The target was phospholipase D from Bacillota.

Target sequence: MVRDAFLKTMIDVLKYNNLYEINGKNREHLIRLLGRARVNFVPQYAFTNHGRSYQHWEIVELSFPVPLLDAAIKYQSDLDSLVNYVYEETDEYALHHMEIKPQVIDAPEEVTEHNVVFNKIQDTIIQGIRDAKFIIWAAVAWFSNDAIYQELIVKKEQGLSIRIIVSEEEPNKKMIAKLKDNGFNVKVIPKWGVLGHNRMHDKFCIIDMDYVMHGSYNWTSTANYNKETLATASDHEFVSKFAKEFMTLYNANN

Starting binder sequence: MRRRRRFSKEEADLLLFFLRRALDEFILAFFDEPNDNDDPSDEEFEIFVEIIKEMMRIIEEIEEGR

The two are predicted to dock like this:
Amino acid sequence: MVRDAFLKTMIDVLKYNNLYEINGKNREHLIRLLGRARVNFVPQYAFTNHGRSYQHWEIVELSFPVPLLDAAIKYQSDLDSLVNYVYEETDEYALHHMEIKPQVIDAPEEVTEHNVVFNKIQDTIIQGIRDAKFIIWAAVAWFSNDAIYQELIVKKEQGLSIRIIVSEEEPNKKMIAKLKDNGFNVKVIPKWGVLGHNRMHDKFCIIDMDYVMHGSYNWTSTANYNKETLATASDHEFVSKFAKEFMTLYNANN
Amino acid sequence: MRRRRRFSKEEADLLLFFLRRALDEFILAFFDEPNDNDDPSDEEFEIFVEIIKEMMRIIEEIEEGR
């Protein structure tokens, strides 16, 4: 596409054309900014006076993610120069000017966030569940916490896709029965190993394929009186790793 | 500036109902396929995730336009 080639040429001029005059510090910054840019050509009604029949002006729009817009505006003069350097006038179009615009994207560039909490872990888990819009996938070794269960019921009634993996443990029997009686999708993983000493011991919950809560906190009332750690992450690539593990556990033959 | 046919409240509610069920059925089909073969490849999993994200985006767009 001509748009992609224009942008790539701009970047390649900055990277490889040593004769292109620009402040060296600005060169590096512009390469990074343009890696996030998009280009659009916007024809104008107005004809040029370049002596060519039917030649129109066009505008080059450089669009950037909103968080980068102030940085792009700071380099307006350098971007103007670079666009003029790369632009090739045709019989149909001549360059009027370059405009810096925000990218209109339904999903902005993801900013990853990782946190850890040591207190009020139940509240953090409940808030994560309350914020869920589509998907709640939980793999927890022990689940007997009724407060968390009640929040899952609310989300189930809202039509969320909820899947729960628990270990085959005596303390889980009552909750497993309750979950199944209320129509939850529950996978129970049996113990294994020579003496039944091995078990699924994970403790993680995926929300909407873009947020994960994980750590040492079992979904039990007793965990509220222990010293526990809960890490949280808003990070699509990181969460996808948990989602792949969840799918493996859920689909395993038992 | 965009001209869109507005859904009535009843039309939007019905569409959202079916879209949420379609999302759940798509997820179900991917999880409930017992097999002796391997889990989905990395490529298949990435496509699965992309489809889910796009379905979620569409549902949110309709809900916000209601």
């Amino acid at each position: 596409m001509v748009r992609d080639a224009f942008l790539k040429t701009m970047i390649d001029v900055l990277k490889y054309n040593n004769l292109y005059e620009i402040n060296g510090k600005n060169r590096e910054h512009l390469i990074r900014l343009l890696g996030r840019a998009r280009v659009n050509f916007v024809p104008q009604y107005a004809f040029t006076n370049h002596g060519r029949s039917y030649q129109h002006w066009e505008i080059v729009e450089l669009s950037f993610p909103v968080p980068l817009l102030d940085a792009a505006i700071k380099y307006q003069s350098d971007l103007d120069s670079l666009v003029n350097y790369v632009y090739e006038e045709t019989d149909e179009y001549a360059l009027h000017h370059m405009e810096i615009k925000p990218q209109v994207i339904d999903a902005p560039e993801e900013v990853t966030e990782h946190n850890v909490v040591f207190n009020k872990i139940q509240d953090t888990i409940i808030q994560g569940i309350r914020d869920a819009k589509f998907i709640i996938w939980a793999a927890v070794a022990w689940f007997s916490n009724d407060a968390i269960y009640q929040e899952l019921i609310v989300k189930k009634e809202q039509g969320l896709s909820i899947r729960i993996i628990v270990s085959e443990e005596e303390p889980n029997k009552k909750m497993i029965a309750k979950l199944k009686d209320n129509g939850f999708n529950v996978k129970v993983i049996p113990k294994w190993g020579v003496l039944g000493h091995n078990r699924m011991h994970d403790k993680f919950c995926i929300i909407d394929m873009d947020y994960v809560m994980h750590g040492s906190y079992n979904w039990t009332s007793t965990a509220n009186y222990n010293k526990e750690t809960l890490a949280t992450a808003s990070d699509h690539e990181f969460v996808s790793k948990f989602a792949k593990e969840f799918m493996t556990l859920y689909n395993a033959n038992n | 500036m965009r001209r869109r046919r507005r859904f009535s409240k009843e039309e939007a509610d019905l569409l959202l109902f079916f879209l949420r069920r379609a999302l759940d059925e798509f997820i179900l089909a991917f999880f409930d396929e017992p097999n002796d073969n391997d889990d989905p490849s990395d490529e298949e999993f990435e496509i699965f995730v992309e489809i889910i994200k796009e379905m979620m985006r569409i549902i949110e767009e309709i809900e916000e336009g209601r």

No binding measurements lie behind this account; every structure and every effect is a prediction.

## Design 1: R20I, F30Y and F45M

Taken together, R20I, F30Y and F45M were predicted to bind less tightly than the parent, the best design so far (here the starting binder). In the parent's first helix, R20 hydrogen-bonded to the backbone of target K133 and lay against F134, while F30 touched target M247. In the second helix, F45 covered target S240, A243, K244 and M247. The variant could not be placed reliably on the target, so no single mutation could be blamed.

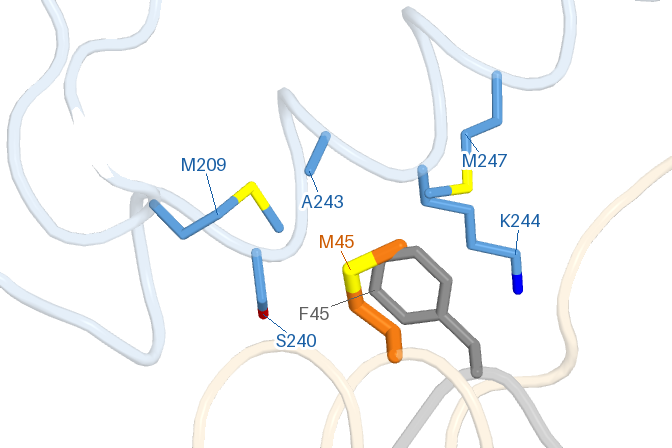
F45M beside target M209, S240, A243, K244 and M247, with the old side chain gray, the new one orange and target residues blue. The close-ups each come from a single predicted structure, whose polar contacts are dashed; a bond that most other predictions lack is treated as absent in the text.

## Design 2: D39Q

The computed verdict on D39Q was neutral for binding. In the binder's loop, D39 had only grazed target T248. Glutamine brushed M247, T248 and N251, while binder P40 lost its packing on M247. Exchanging such marginal contacts apparently mattered little, and the parent was kept.

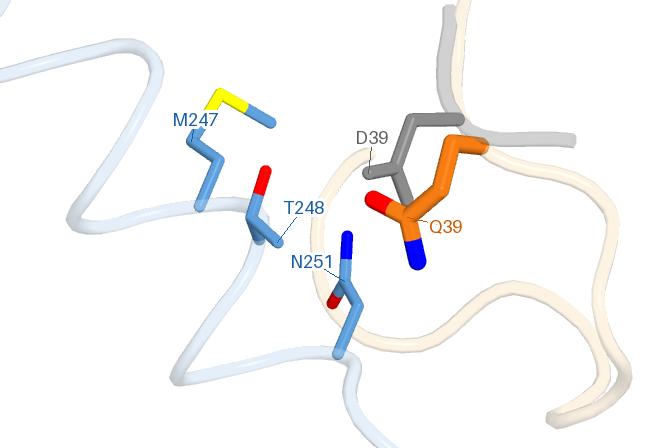
D39Q near target M247, T248 and N251.

## Design 3: F31L

Against the parent, F31L was predicted to be stronger. F31, in the first helix, had packed against target W137, R163, F246, M247 and Y250. Leucine retained W137, M247 and Y250 and gained a backbone hydrogen bond to N251. Elsewhere, binder R20 reached target G159 and binder M56 reached I135 and D208, although binder L23 and V49 lost packing. A smaller hydrophobic side chain may have let the helices settle differently. This design became the parent.

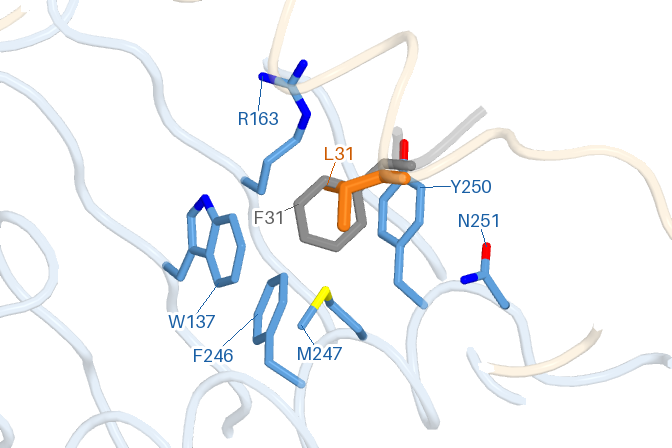
F31L among target W137, R163, F246, M247, Y250 and N251.

## Design 4: D42H, F45V and K53Q

The variant carrying D42H, F45V and K53Q was modelled as a much weaker binder than the parent. Along the second helix, D42 had formed a salt bridge with target K244, F45 had covered a patch running from target M209 to M247, and K53 had hydrogen-bonded to target H236. No dependable complex emerged. Removing charges while shrinking a large hydrophobic group plausibly undermined this helix's grip, but the effects could not be separated.

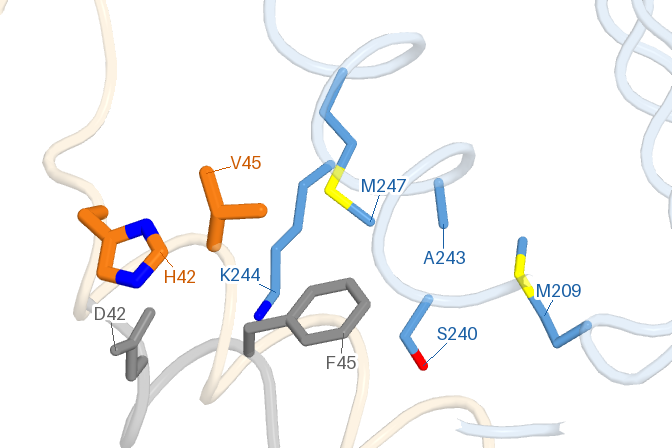
F45V and D42H with target M209, S240, A243, K244 and M247.

## Design 5: M56Q

After M56Q, the complex was expected to form far less readily. M56, in the second helix, had rested on target F134, I135 and D208, and the variant had no reliable bound arrangement. Glutamine is close to methionine in size, so its polar amide was the likely liability beside these largely nonpolar neighbours.

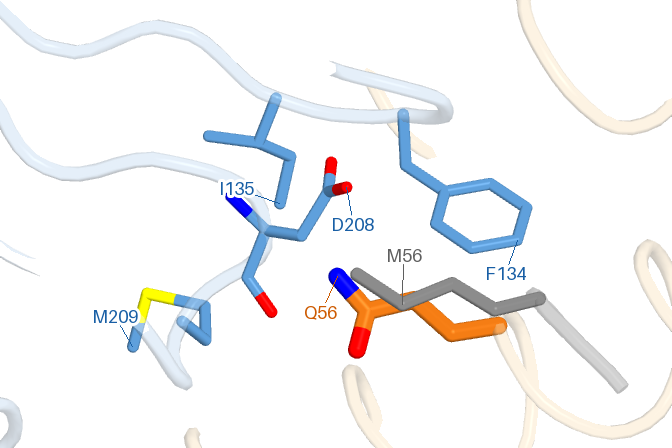
M56Q beside target F134, I135, D208 and M209.

## Design 6: L28Q

With L28Q in place, predicted binding rose sharply. L28, in the first helix, had scarcely reached target R163, N185 and Y250, whereas glutamine hydrogen-bonded to each. An amide can both donate and accept hydrogen bonds, which probably suited this polar cluster as leucine could not. The mutation was carried forward.

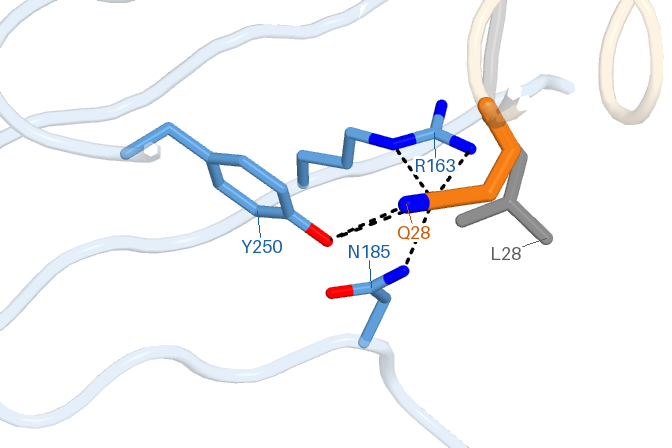
L28Q with target R163, N185 and Y250.

## Design 7: N35K, D39Q and E61H

Together, N35K, D39Q and E61H were predicted to bind more tightly than the parent. Neither loop position 35 nor helical position 61 made lasting target contact, before or after. In this parent D39 hydrogen-bonded to target T248; Q39 kept that bond, packed against target K244 and hydrogen-bonded to its backbone. However, D39Q alone had been neutral in an earlier background, and the combination also made the binder more positive, so the source of the gain remained uncertain. All three mutations were retained.

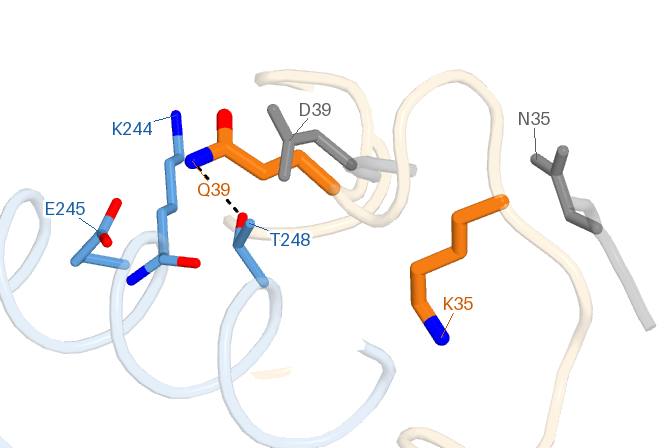
D39Q and N35K with target K244, E245 and T248.

## Design 8: E60Q

E60Q was computed to be neutral for binding. Near the end of the second helix, E60 had formed a salt bridge with target K133, whereas glutamine merely skimmed K133 and F134. The charge pair seemed dispensable, perhaps because water competed for it. The parent was unchanged.

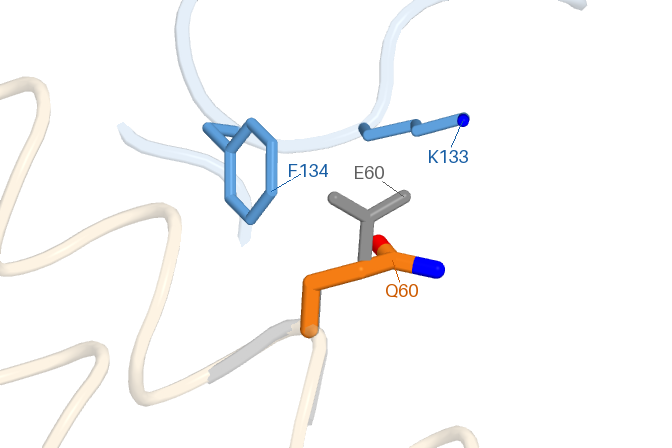
E60Q near target K133 and F134, with the old binder superimposed on the new pose.

## Design 9: R3L

R3L and the parent came out about equivalent in predicted binding. Neither arginine nor leucine in this N-terminal loop engaged the target steadily, consistent with a position outside the interface. The mutation was not kept.

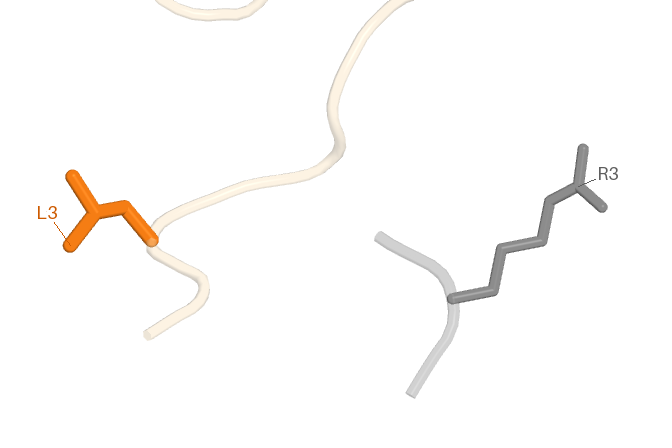
R3L, with the old binder superimposed on the new pose and no target residue close enough to draw.

## Design 10: P40L, K53H and M56Q

The P40L, K53H and M56Q variant was a weaker predicted binder than the parent. L40 barely retained proline's contact with target M247, and H53 lost the hydrogen bond to target H236. Q56 still touched target F134 and hydrogen-bonded to the D208 backbone, but left I135. Binder Q39 also lost its bond to target T248, and binder F45 its contact with M209. The decline agreed with the earlier M56Q result, though it was milder and could not be assigned to one mutation.

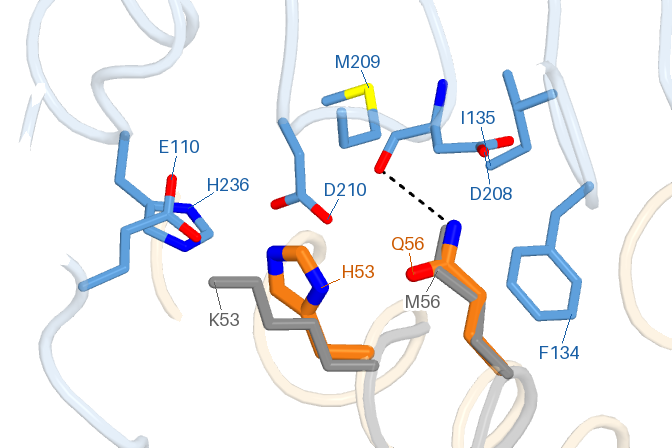
M56Q and K53H with target residues including F134, I135, D208 and H236.

## Design 11: K53H

With K53H alone, the complex was expected to form about as readily as the parent's, and the parent was retained. The shorter histidine only grazed target H236, to which lysine had hydrogen-bonded. That bond evidently contributed little, suggesting that the previous design had suffered more from P40L, M56Q or the combination.

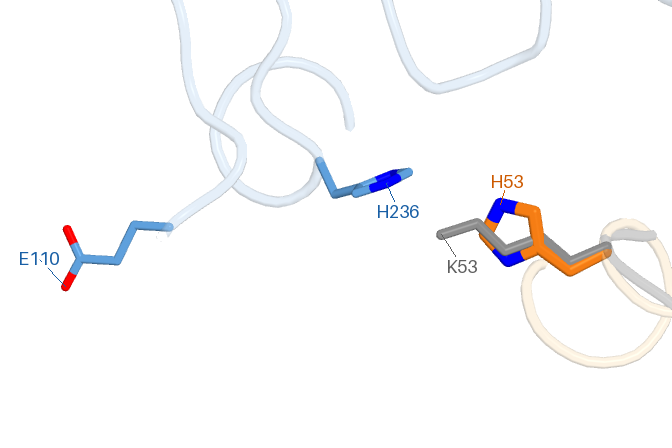
K53H near target E110 and H236.

## Design 12: R20A

With R20A in place, predicted binding fell steeply. R20 had hydrogen-bonded to the backbone of target K133 and packed against G159; alanine hardly reached G159. On the other helix, binder K53 lost its bond to target H236 and binder M56 its contact with I135. Arginine's length and hydrogen-bond donors therefore seemed to help position the whole binder.

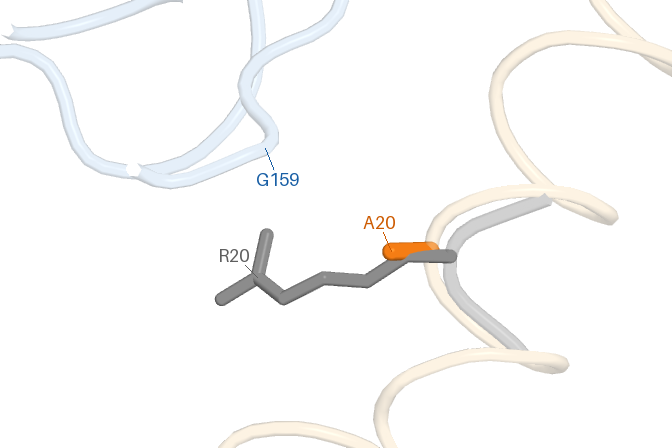
R20A near target G159, with the old binder superimposed on the new pose.

## Design 13: I27D, Q39H and F45M

Combined, I27D, Q39H and F45M were predicted to bind far less tightly than the parent. I27, in the first helix, had packed against target I135, W137 and R163. Aspartate gave up I135 but hydrogen-bonded to W137 and S161. H39 lost the hydrogen bonds to target K244 and T248, and M45 no longer covered target M209 or S240. Binder F48 also left target M247, although binder Q28 and L31 gained packing. Placing a charge in a hydrophobic site may have cost more than its new bonds repaid, but the other mutations could also have been responsible.

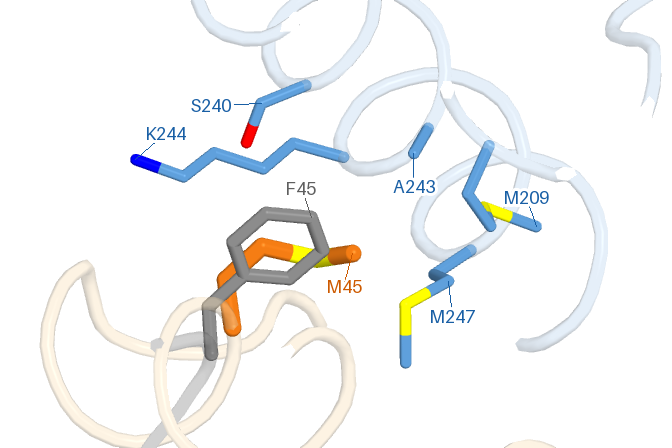
F45M with target M209, S240, A243, K244 and M247.

## Design 14: F45E

The computed verdict on F45E was destabilizing for binding. Glutamate formed a hydrogen bond to target S240 and a salt bridge with K244, but abandoned the ring's contacts with M209, A243 and M247. Binder K53 also lost its bond to target H236. Broad nonpolar coverage appeared more valuable here than polar pairing, consistent with the poorer designs containing M45 or V45.

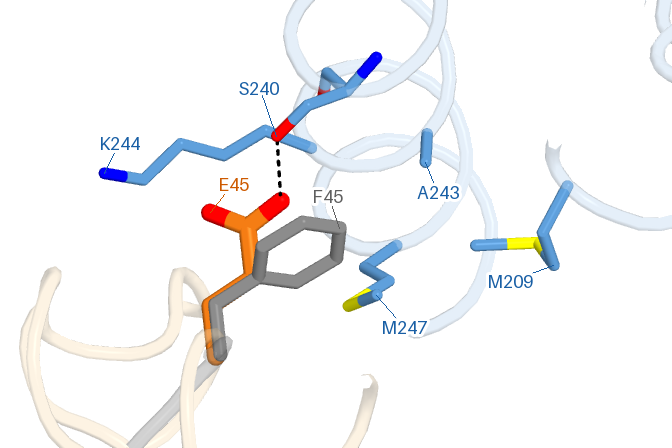
F45E with target M209, S240, A243, K244 and M247.

## Design 15: R20Y, K53H and M56Q

Relative to the parent, the combination of R20Y, K53H and M56Q was predicted to be weaker. Y20 lay against target F134 and G159 but lacked arginine's bond to the K133 backbone. H53 lost its link to target H236, and Q56 kept only F134. Binder L23 and E60 gained packing on target F134, while binder D24 lost its backbone bond to target R163. Since K53H alone had been neutral, positions 20 and 56 were the likelier causes.

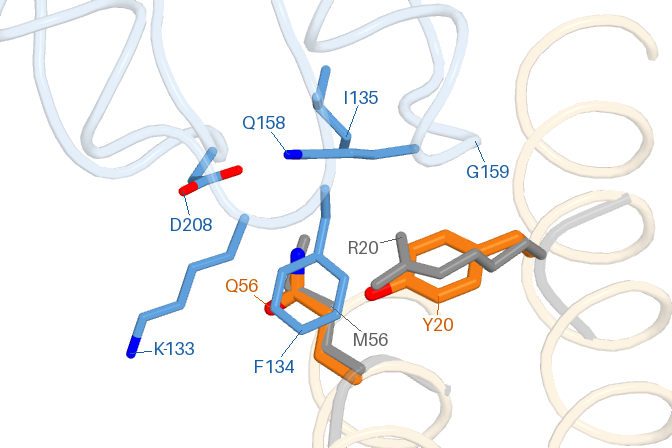
R20Y and M56Q with target residues including K133, F134, I135, G159 and D208, with the old binder superimposed on the new pose.

## Design 16: D42N, K53Y and M56K

The D42N, K53Y and M56K variant was modelled as a weaker binder than the parent. N42 replaced the salt bridge to target K244 with a hydrogen bond, and Y53 made only glancing contacts around target H236. K56 retained target F134, bonded to the D208 backbone and formed a salt bridge with D210, but lost I135. As with glutamine, new polar contacts may not have compensated for methionine's packing, although this design did not isolate that effect.

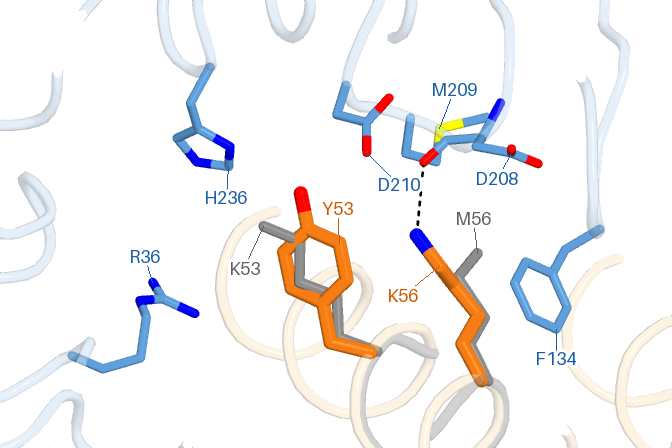
M56K and K53Y with target residues including F134, D208, D210 and H236, with the old binder superimposed on the new pose.

## The final binder and the target's preferences

Design 7 was the best overall, carrying L28Q, F31L, N35K, D39Q and E61H. Its interface was modelled with confidence, and its predicted binding was far better than the starting binder's.

Final binder sequence: MRRRRRFSKEEADLLLFFLRRALDEFIQAFLDEPKDNDQPSDEEFEIFVEIIKEMMRIIEHIEEGR

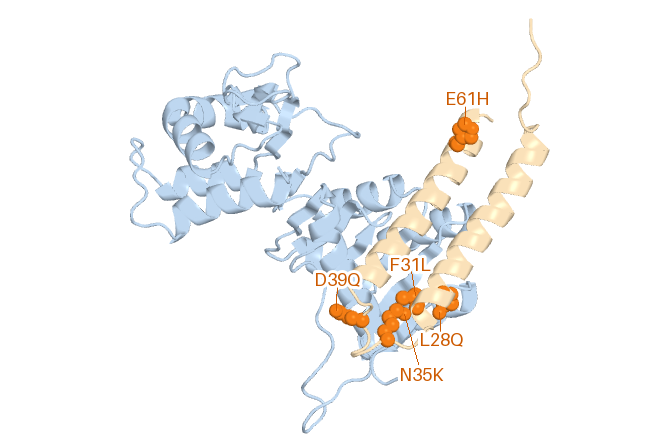
The final complex, with the target pale blue, the binder pale orange and side chains that differ from the start as orange spheres.

The predictions favored a binder that matched each patch of the target in polarity. Glutamine at position 28 suited target R163, N185 and Y250, and arginine at 20 reached the target's K133 backbone. Hydrophobic side chains carried much of the remaining interface: leucine in preference to phenylalanine at 31 against target M247 and Y250, phenylalanine at 45 across M209, A243 and M247, and methionine at 56 against F134 and I135.

Support for isoleucine at 27, aspartate at 42 and glutamine at 39 was less direct, coming from their contacts and from combined mutations. Binder positions 3, 53 and 60 tolerated the single substitutions tried. The predictions argued against shortening R20 and against putting polar or charged groups at 45 or 56, even where those groups found new hydrogen bonds or salt bridges.